The target was a cupin type-2 domain-containing protein from Alphaproteobacteria.

Target sequence: MIKHFPEVQADPGVTRQVLSDSPDLMVVAFRFQAEGAEGKLHKHPHVQSTYVESGHFVFSVDGKSFEVSPGESFVIPSNAVHGCKCLEPGILIDTFAPRRDDFLMSNP

Starting nanobody, numbered sequentially along the chain: EVKLVESGGGLVQPGGSLRLSCAASGSNFSEFGFGWYRQTPGKQRDLVADISRGGVTFYGDSVKGRFTISRDNTKNTVYLQMNSLKPEDTAVYYCYGRRKGRPKYWGQGTQVTVSS

The two are predicted to dock like this:
């Protein structure tokens, strides 16, 4: 069964939308609407895999920076400090393990 | 559909400055974002700077405050101004161009050597 989740405002110029979840994992779309929009530096215990569906981004993960293009993917380990900057508007598909329960509770 | 040619590399003393140029030939310069990577033998490449189509910039932590990326759409050229150079900035510098829906385009590289 496909569940439909709302698109929620995240950082300025960025929305998020849960696409699927279970207790063990969650897939989320982060949509960056303009050059210069940022995913602010943060950390969480969930392991994260990020896939670039479209656009172009620079990521910082534990102080190492790299640019990413559509079709590329990488893992952010548990509790690694990370953030990104949008260089071309687009979509990041993030998978979290385990589920980000805070994304279910933050729906207004 | 774009060719990139870097120039401006060379030997410089610590504390010195260099300006790298990346001349782009081909179509639609304004549709491209550009950036610079550098590669030291035996090490992973290091993202130095990126500039978007709209002029949004990014700088690697090790060069922030010392290097400036810019673009001149009338000359189809991207610049990297490198100030306060350190021996650890020694590398081959590669310009890249990126365009929606296409793989990145790469230059051949220009050597920068910072040595006392």
């Amino acid at each position: 069964m496909i569940k439909h989740f709302p698109e929620v405002q995240a950082d300025p110029g960025v929305t998020r939308q849960v696409l699927s979840d279970s207790p063990d994992l969650m897939v989320v779309a982060f949509r960056f609407q303009a050059e210069g929009a940022e995913g602010k530096l943060h950390k969480h215990p969930h392991v994260q895999s990020t896939y670039v569906e479209s656009g172009h981004f620079v990521f910082s993960v534990d102080g190492k920076s790299f640019e990413v293009s559509p079709g590329e993917s990488f893992v952010i380990p548990s509790n690694a400090v990370h953030g990104c900057k949008c260089l071309e508007p687009g979509i990041l598909i993030d998978t979290f393990a385990p589920r980000r329960d805070d994304f279910l509770m933050s729906n207004p | 559909e774009v060719k990139l040619v870097e120039s401006g590399g060379g030997l410089v003393q610590p504390g010195g400055s260099l300006r790298l140029s990346c001349a782009a030939s081909g179509s639609n310069f304004s549709e491209f974002g550009f950036g610079w990577y550098r590669q030291t033998p035996g090490k992973q490449r290091d993202l130095v700077a990126d500039i978007s189509r709209g002029g949004v910039t990014f700088y690697g932590d090790s060069v922030k405050g010392r290097f400036t990326i810019s673009r001149d759409n009338t000359k189809n050229t991207v610049y990297l101004q490198m100030n306060s150079l350190k021996p650890e900035d020694t590398a081959v510098y590669y310009c890249y161009g990126r365009r929606k829906g296409r793989p990145k385009y790469w230059g051949q590289g220009t050597q920068v050597t910072v040595s006392s």

Nothing was measured in the laboratory; all structures and effects on binding were computed predictions.

## Step 1

The first changes to the binder were G55K, Y96K and K100R. Y96 had rested against target E67, while G55 and K100 had only grazed target E35 and E88, respectively. Predicted affinity fell, and the starting design was kept. K96 formed a salt bridge with target E67, but K55 and R100 made little or no contact. Binder D50 came close to the like-charged target E67, and binder S52 and G54 lost their hydrogen bonds to target E35, which may have outweighed the gain.

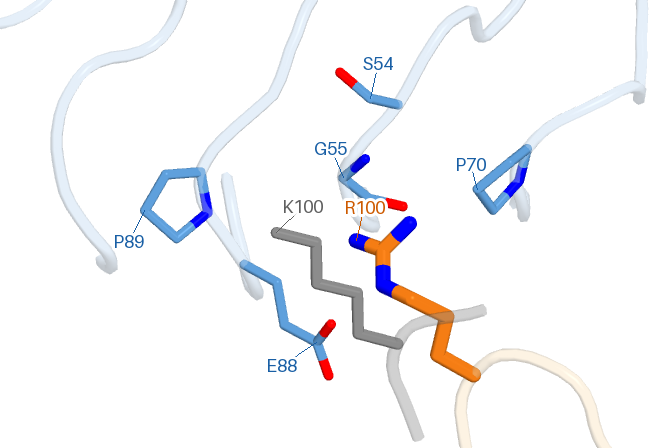
K100R near target S54, P70 and E88, with the old side chain gray, the new one orange and target residues blue. Only one of the repeated predictions is pictured each time, with dashes for its possible hydrogen bonds; the text counts only contacts that most of the models share.

## Step 2

G55E, F58L and Y96D altered the glycine beside target E35, the ring lying on target V58 and S65, and the tyrosine against target E67. The variant was predicted to bind far worse and could not be placed reliably. Two new carboxylates near glutamates probably caused repulsion, although the smaller leucine may also have contributed.

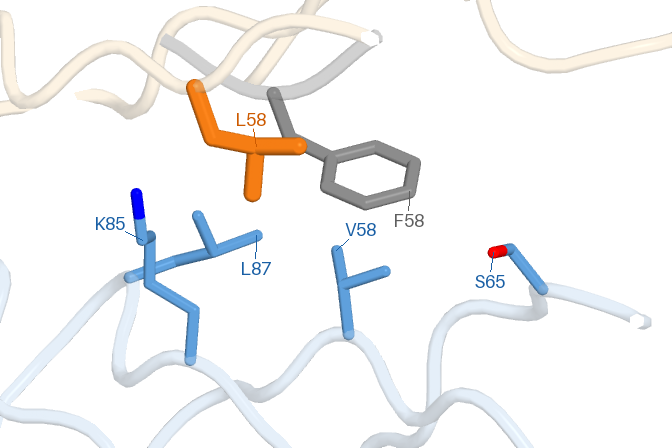
F58L with target V58, S65, K85 and L87.

## Step 3

F58M came with K100G and K104L. F58 had covered target V58 and S65, K100 was peripheral, and K104 had made a salt bridge to target E67 and a hydrogen bond to target S69. Predicted affinity fell steeply, leaving the binding mode uncertain. Leucine can make neither polar bond, and methionine lacks a flat ring, so either loss could have mattered.

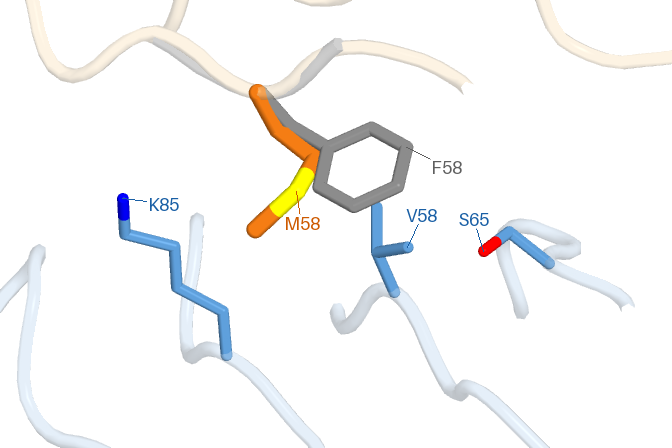
F58M overlaid on the earlier pose, with target V58, S65 and K85.

## Step 4

G54D and T57V changed two CDR2 residues whose backbones had hydrogen-bonded to target E35 and K85, respectively. The pair was predicted to be strongly deleterious, and no dependable complex emerged. Backbone bonds can survive substitution, but aspartate may have repelled target E35 or strained a turn suited to glycine.

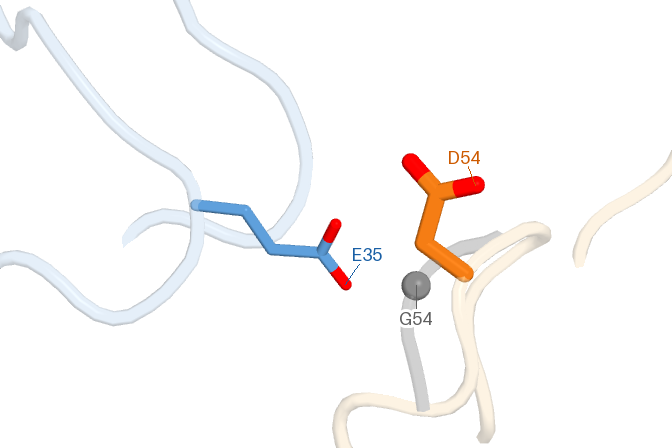
G54D beside target E35.

## Step 5

V56S and F58Y each introduced a hydroxyl. Binder V56 had lain against target E35, G36 and K85, and F58 against target V58 and S65. Together the changes were predicted to weaken binding greatly. S56 hydrogen-bonded to target E35 and Y58 to target S65, but packing diminished and binder G54 lost its backbone bond. Surface hydrogen bonds compete with water and probably repaid little of that loss.

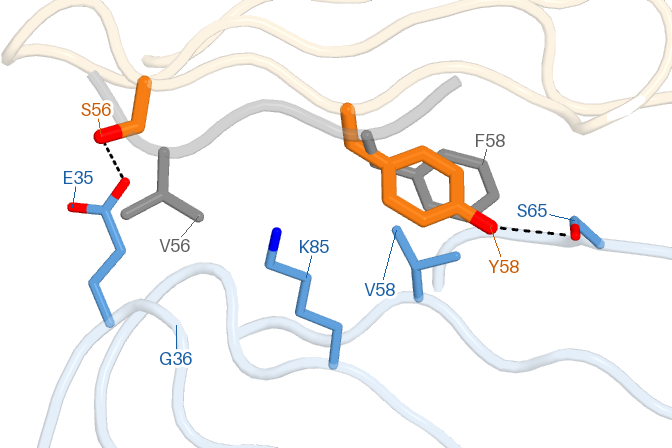
V56S and F58Y with target E35, G36, V58, S65 and K85.

## Step 6

V56S returned with E31D and R99E. Of the old residues, only V56 had steady contacts, with target E35, G36 and K85. The design was predicted to bind worse. Serine again traded packing for a hydrogen bond to target E35, and binder G54 again lost its own. D31 and E99 made no lasting contact, though added negative charge may have suited this acidic site poorly.

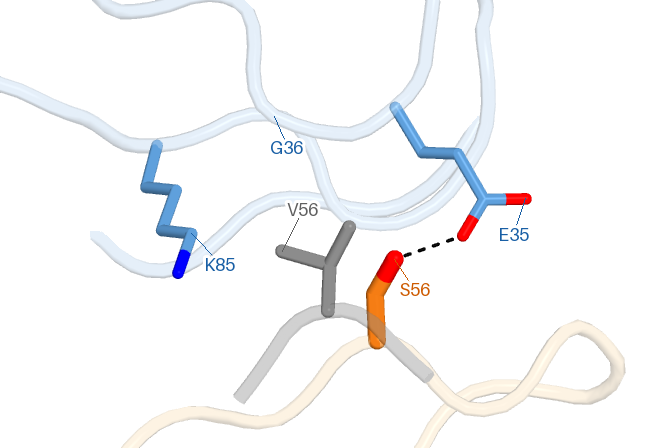
V56S with target E35, G36 and K85.

## Step 7

S52F, G55L and K104D were made together. S52 had hydrogen-bonded to target E35 and touched target L87, G55 had brushed target E35, and K104 had engaged target E67 and S69. The changes were predicted to impair binding severely. No trustworthy arrangement was found, but crowding by F52 and repulsion between D104 and target E67 were plausible causes.

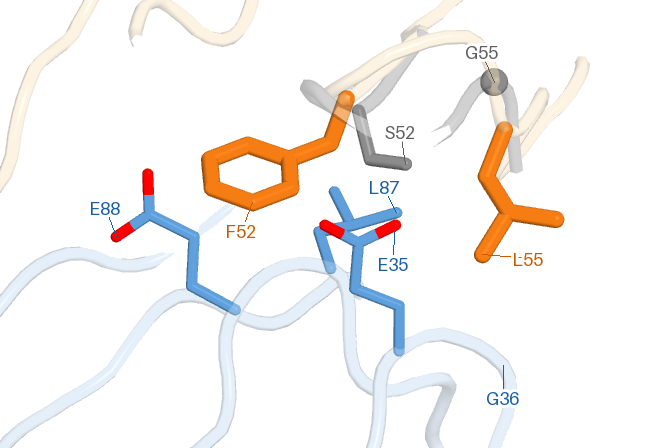
S52F and G55L overlaid on the earlier pose, with target E35, G36, L87 and E88.

## Step 8

D50V and S52R replaced two residues resting on target L87, and K104N replaced the lysine paired with target E67. Predicted affinity fell sharply, and the new contacts remained unresolved. Arginine may have been too large for the serine's place beside target E35, and asparagine could not preserve the salt bridge.

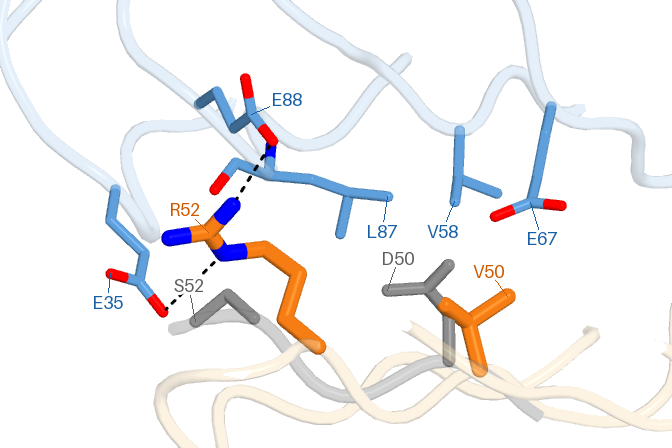
S52R and D50V with target E35, V58, E67, L87 and E88.

## Step 9

R53K, F58W and K104R each preserved the side chain's class. R53 had skimmed target E35, F58 had covered target V58 and S65, and K104 had bonded to target E67 and S69. Predicted affinity rose, making this the best design so far, and all three changes were carried forward.

W58 kept the old contacts and extended to target K85. R104 formed salt bridges with target E67 and E72 and a hydrogen bond to the backbone of the former, while K53 only grazed target E88. The broader ring and the guanidinium group probably outweighed contacts lost at binder G54, V56 and R98, though their effects could not be separated.

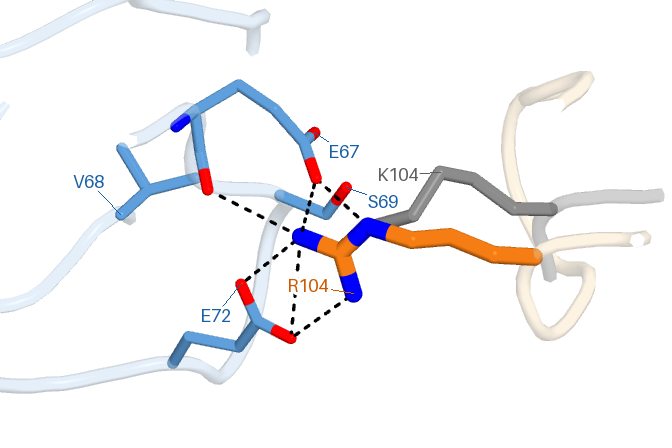
K104R with target E67, V68, S69 and E72.

## Step 10

G54N, W58M and Y96H followed. G54 now only brushed target E35, W58 spanned target V58, S65 and K85, and Y96 leaned on target E67. This combination was predicted to bind far worse and had no well-defined placement. Shrinking two large aromatic residues at once probably removed too much packing surface.

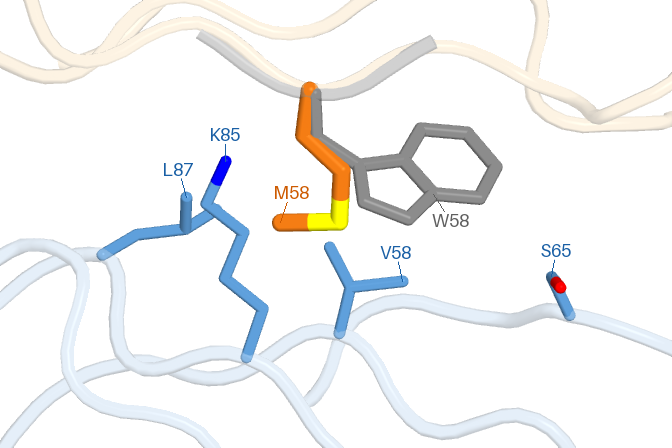
W58M overlaid on the earlier pose, with target V58, S65, K85 and L87.

## Step 11

K53R, V56S and W58Y altered a faint contact with target E88, packing against target E35, and the ring over target V58, S65 and K85. The set was predicted to weaken binding. S56 and Y58 made the same hydrogen bonds as in step 5, but both the ring and the backbone of binder T57 lost contact with target K85. Polar bonds again seemed a poor substitute for packing.

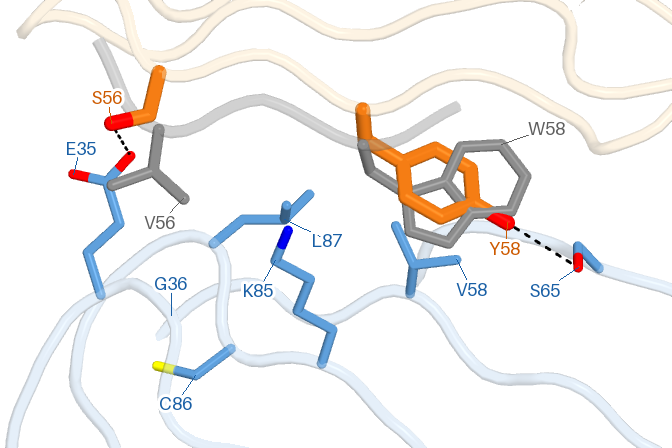
W58Y and V56S with target residues including E35, V58, S65 and K85.

## Step 12

G54A was paired with R98E. G54 lay lightly against target E35, whereas R98 had packed against and hydrogen-bonded to target H56 and formed a salt bridge with target E88. Predicted affinity fell greatly, with no credible complex. Reversing the charge probably turned attraction into repulsion, although alanine may also have disturbed CDR2.

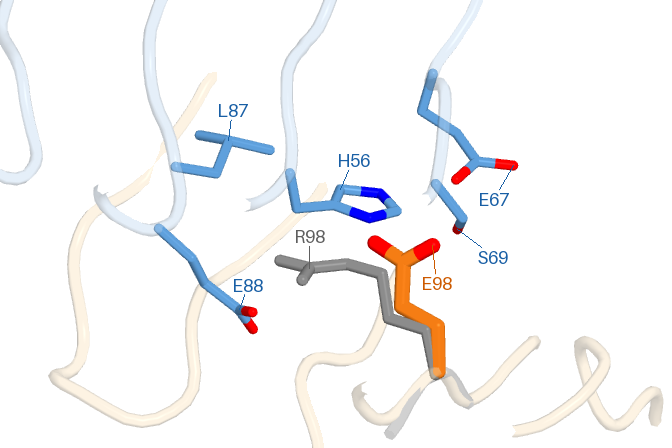
R98E overlaid on the earlier pose, with target H56, E67, S69, L87 and E88.

## Step 13

D50W, V56R and R104E replaced residues touching target L87, target E35, and target E67 and E72, respectively. They were predicted to be highly deleterious, and the binder's position was uncertain. E104 would have faced two acids, and the two bulky side chains may not have fitted.

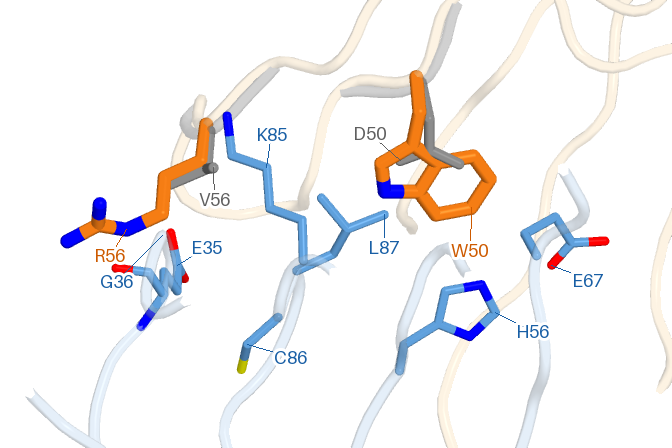
V56R and D50W overlaid on the earlier pose, with target residues including E35, E67, K85 and L87.

## Step 14

G54R replaced the glycine near target E35, while R98A removed the arginine holding target H56 and E88. The variant was predicted to bind much worse. R54 gained a salt bridge to target E35, but A98 scarcely reached target E67, and the binder shifted, losing packing at its Y37 and D50. This suggested that R98 helped set the orientation, a role that charge elsewhere could not fill.

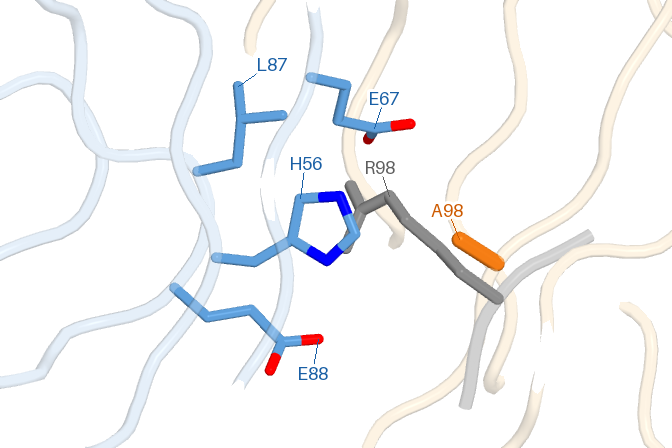
R98A with target H56, E67, L87 and E88.

## Step 15

D50L and K53F made two charged positions hydrophobic. D50 had rested on target L87, and K53 had hardly reached target E88. The pair was predicted to improve binding, and both changes entered the best design so far.

L50 packed against target V58, E67 and L87, and F53 against target E35 and E88. Binder G54 regained its backbone bond and binder Y96 hydrogen-bonded to target E67, although framework Y37 and L47 lost some packing. Leucine probably suited the nonpolar patch while removing an acid near target E67, and the phenyl ring may have covered the glutamates' aliphatic stems. Neither change was tested alone.

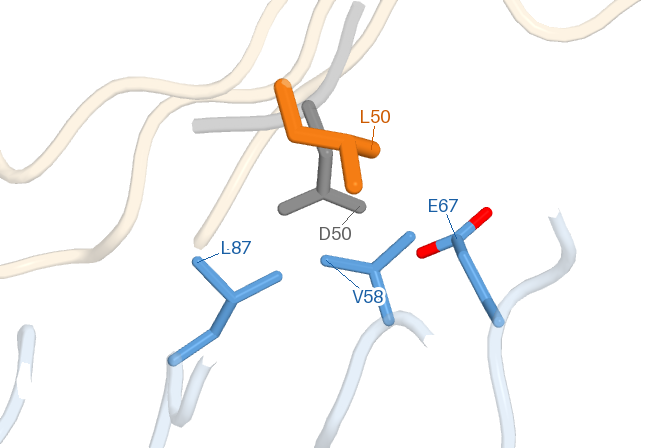
D50L with target V58, E67 and L87.

## Step 16

The next changes were F53H, R98E and R104K. F53 had covered target E35 and E88, R98 had bonded to target H56, S69 and E88, and R104 had paired with target E67. A large fall in predicted affinity followed. K104 kept the salt bridge and H53 still touched target E88, but E98 sat close to target E67, and binder Y37 and S52 lost hydrogen bonds. Charge repulsion was the likeliest explanation.

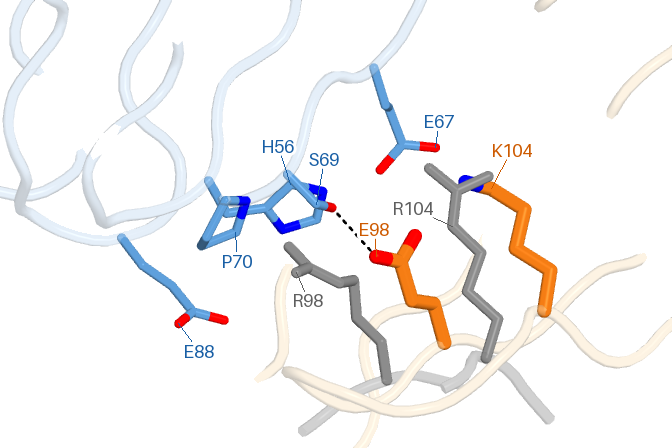
R98E and R104K with target H56, E67, S69, P70 and E88.

## Step 17

F53P, G54N and Y96M affected the ring on target E35 and E88, the backbone bond to target E35, and the tyrosine bonded to target E67. They were predicted to impair binding. N54 still hydrogen-bonded to target E35, but P53 and M96 made only glancing contacts. Losing the two rings probably cost more than the packing gained at binder L47 and W58 returned.

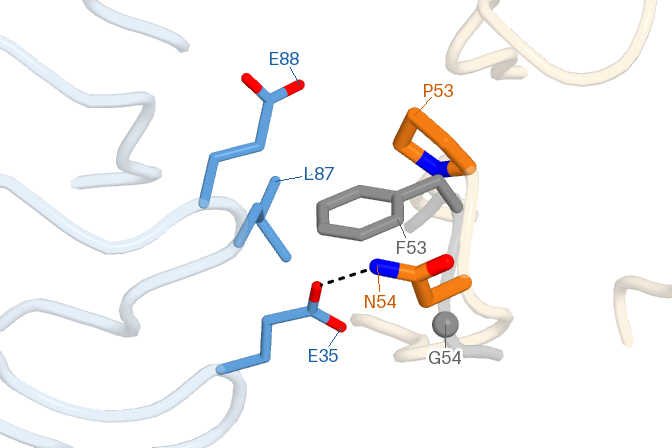
F53P and G54N with target E35, L87 and E88.

## Step 18

G54N and T57W, at residues whose backbones had bonded to target E35 and K85, accompanied R98Q, at the arginine engaging target H56, S69 and E88. These changes were predicted to weaken binding drastically, and no reliable structure resulted. Neutral glutamine could not keep the salt bridge, and tryptophan may have distorted CDR2.

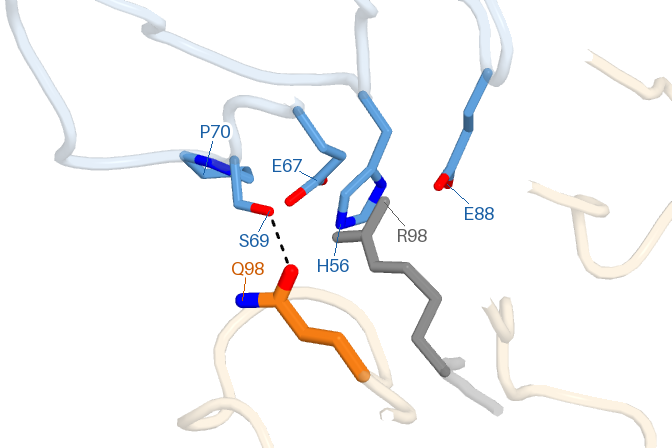
R98Q with target H56, E67, S69, P70 and E88.

## The resulting design

The best design overall came from step 15. It carried D50L, R53F, F58W and K104R relative to the starting nanobody and was predicted to bind far better than it.

Final sequence: EVKLVESGGGLVQPGGSLRLSCAASGSNFSEFGFGWYRQTPGKQRDLVALISFGGVTWYGDSVKGRFTISRDNTKNTVYLQMNSLKPEDTAVYYCYGRRKGRPRYWGQGTQVTVSS

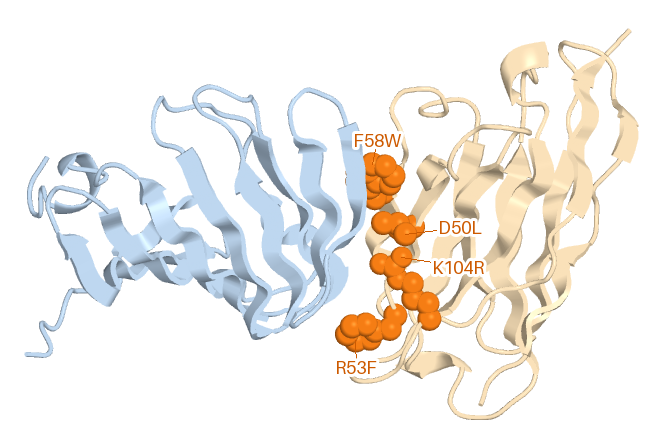
The final complex, with the target pale blue, the binder pale orange and side chains differing from the start as orange spheres.

The predictions favored a binder that covered the target's nonpolar V58 and L87 and offered positive charges or hydrogen-bond donors to its E35, E67 and E88. In CDR2, this meant leucine at 50, an aromatic ring at 53, valine at 56 and a broad ring at 58. The small S52 and G54 bonded to target E35, and the T57 backbone to target K85. In CDR3, R98 engaged target H56, S69 and E88, while Y96 and a basic residue at 104 joined framework Y37 and L47 around target E67.

Because changes always came in groups, these individual preferences remained inferences. The predictions nevertheless consistently disfavored designs that placed acids near the target's glutamates, removed positive charge from binder position 98 or 104, enlarged S52 or G54, replaced Y96, or gave up packing at binder positions 56 and 58 for surface hydrogen bonds.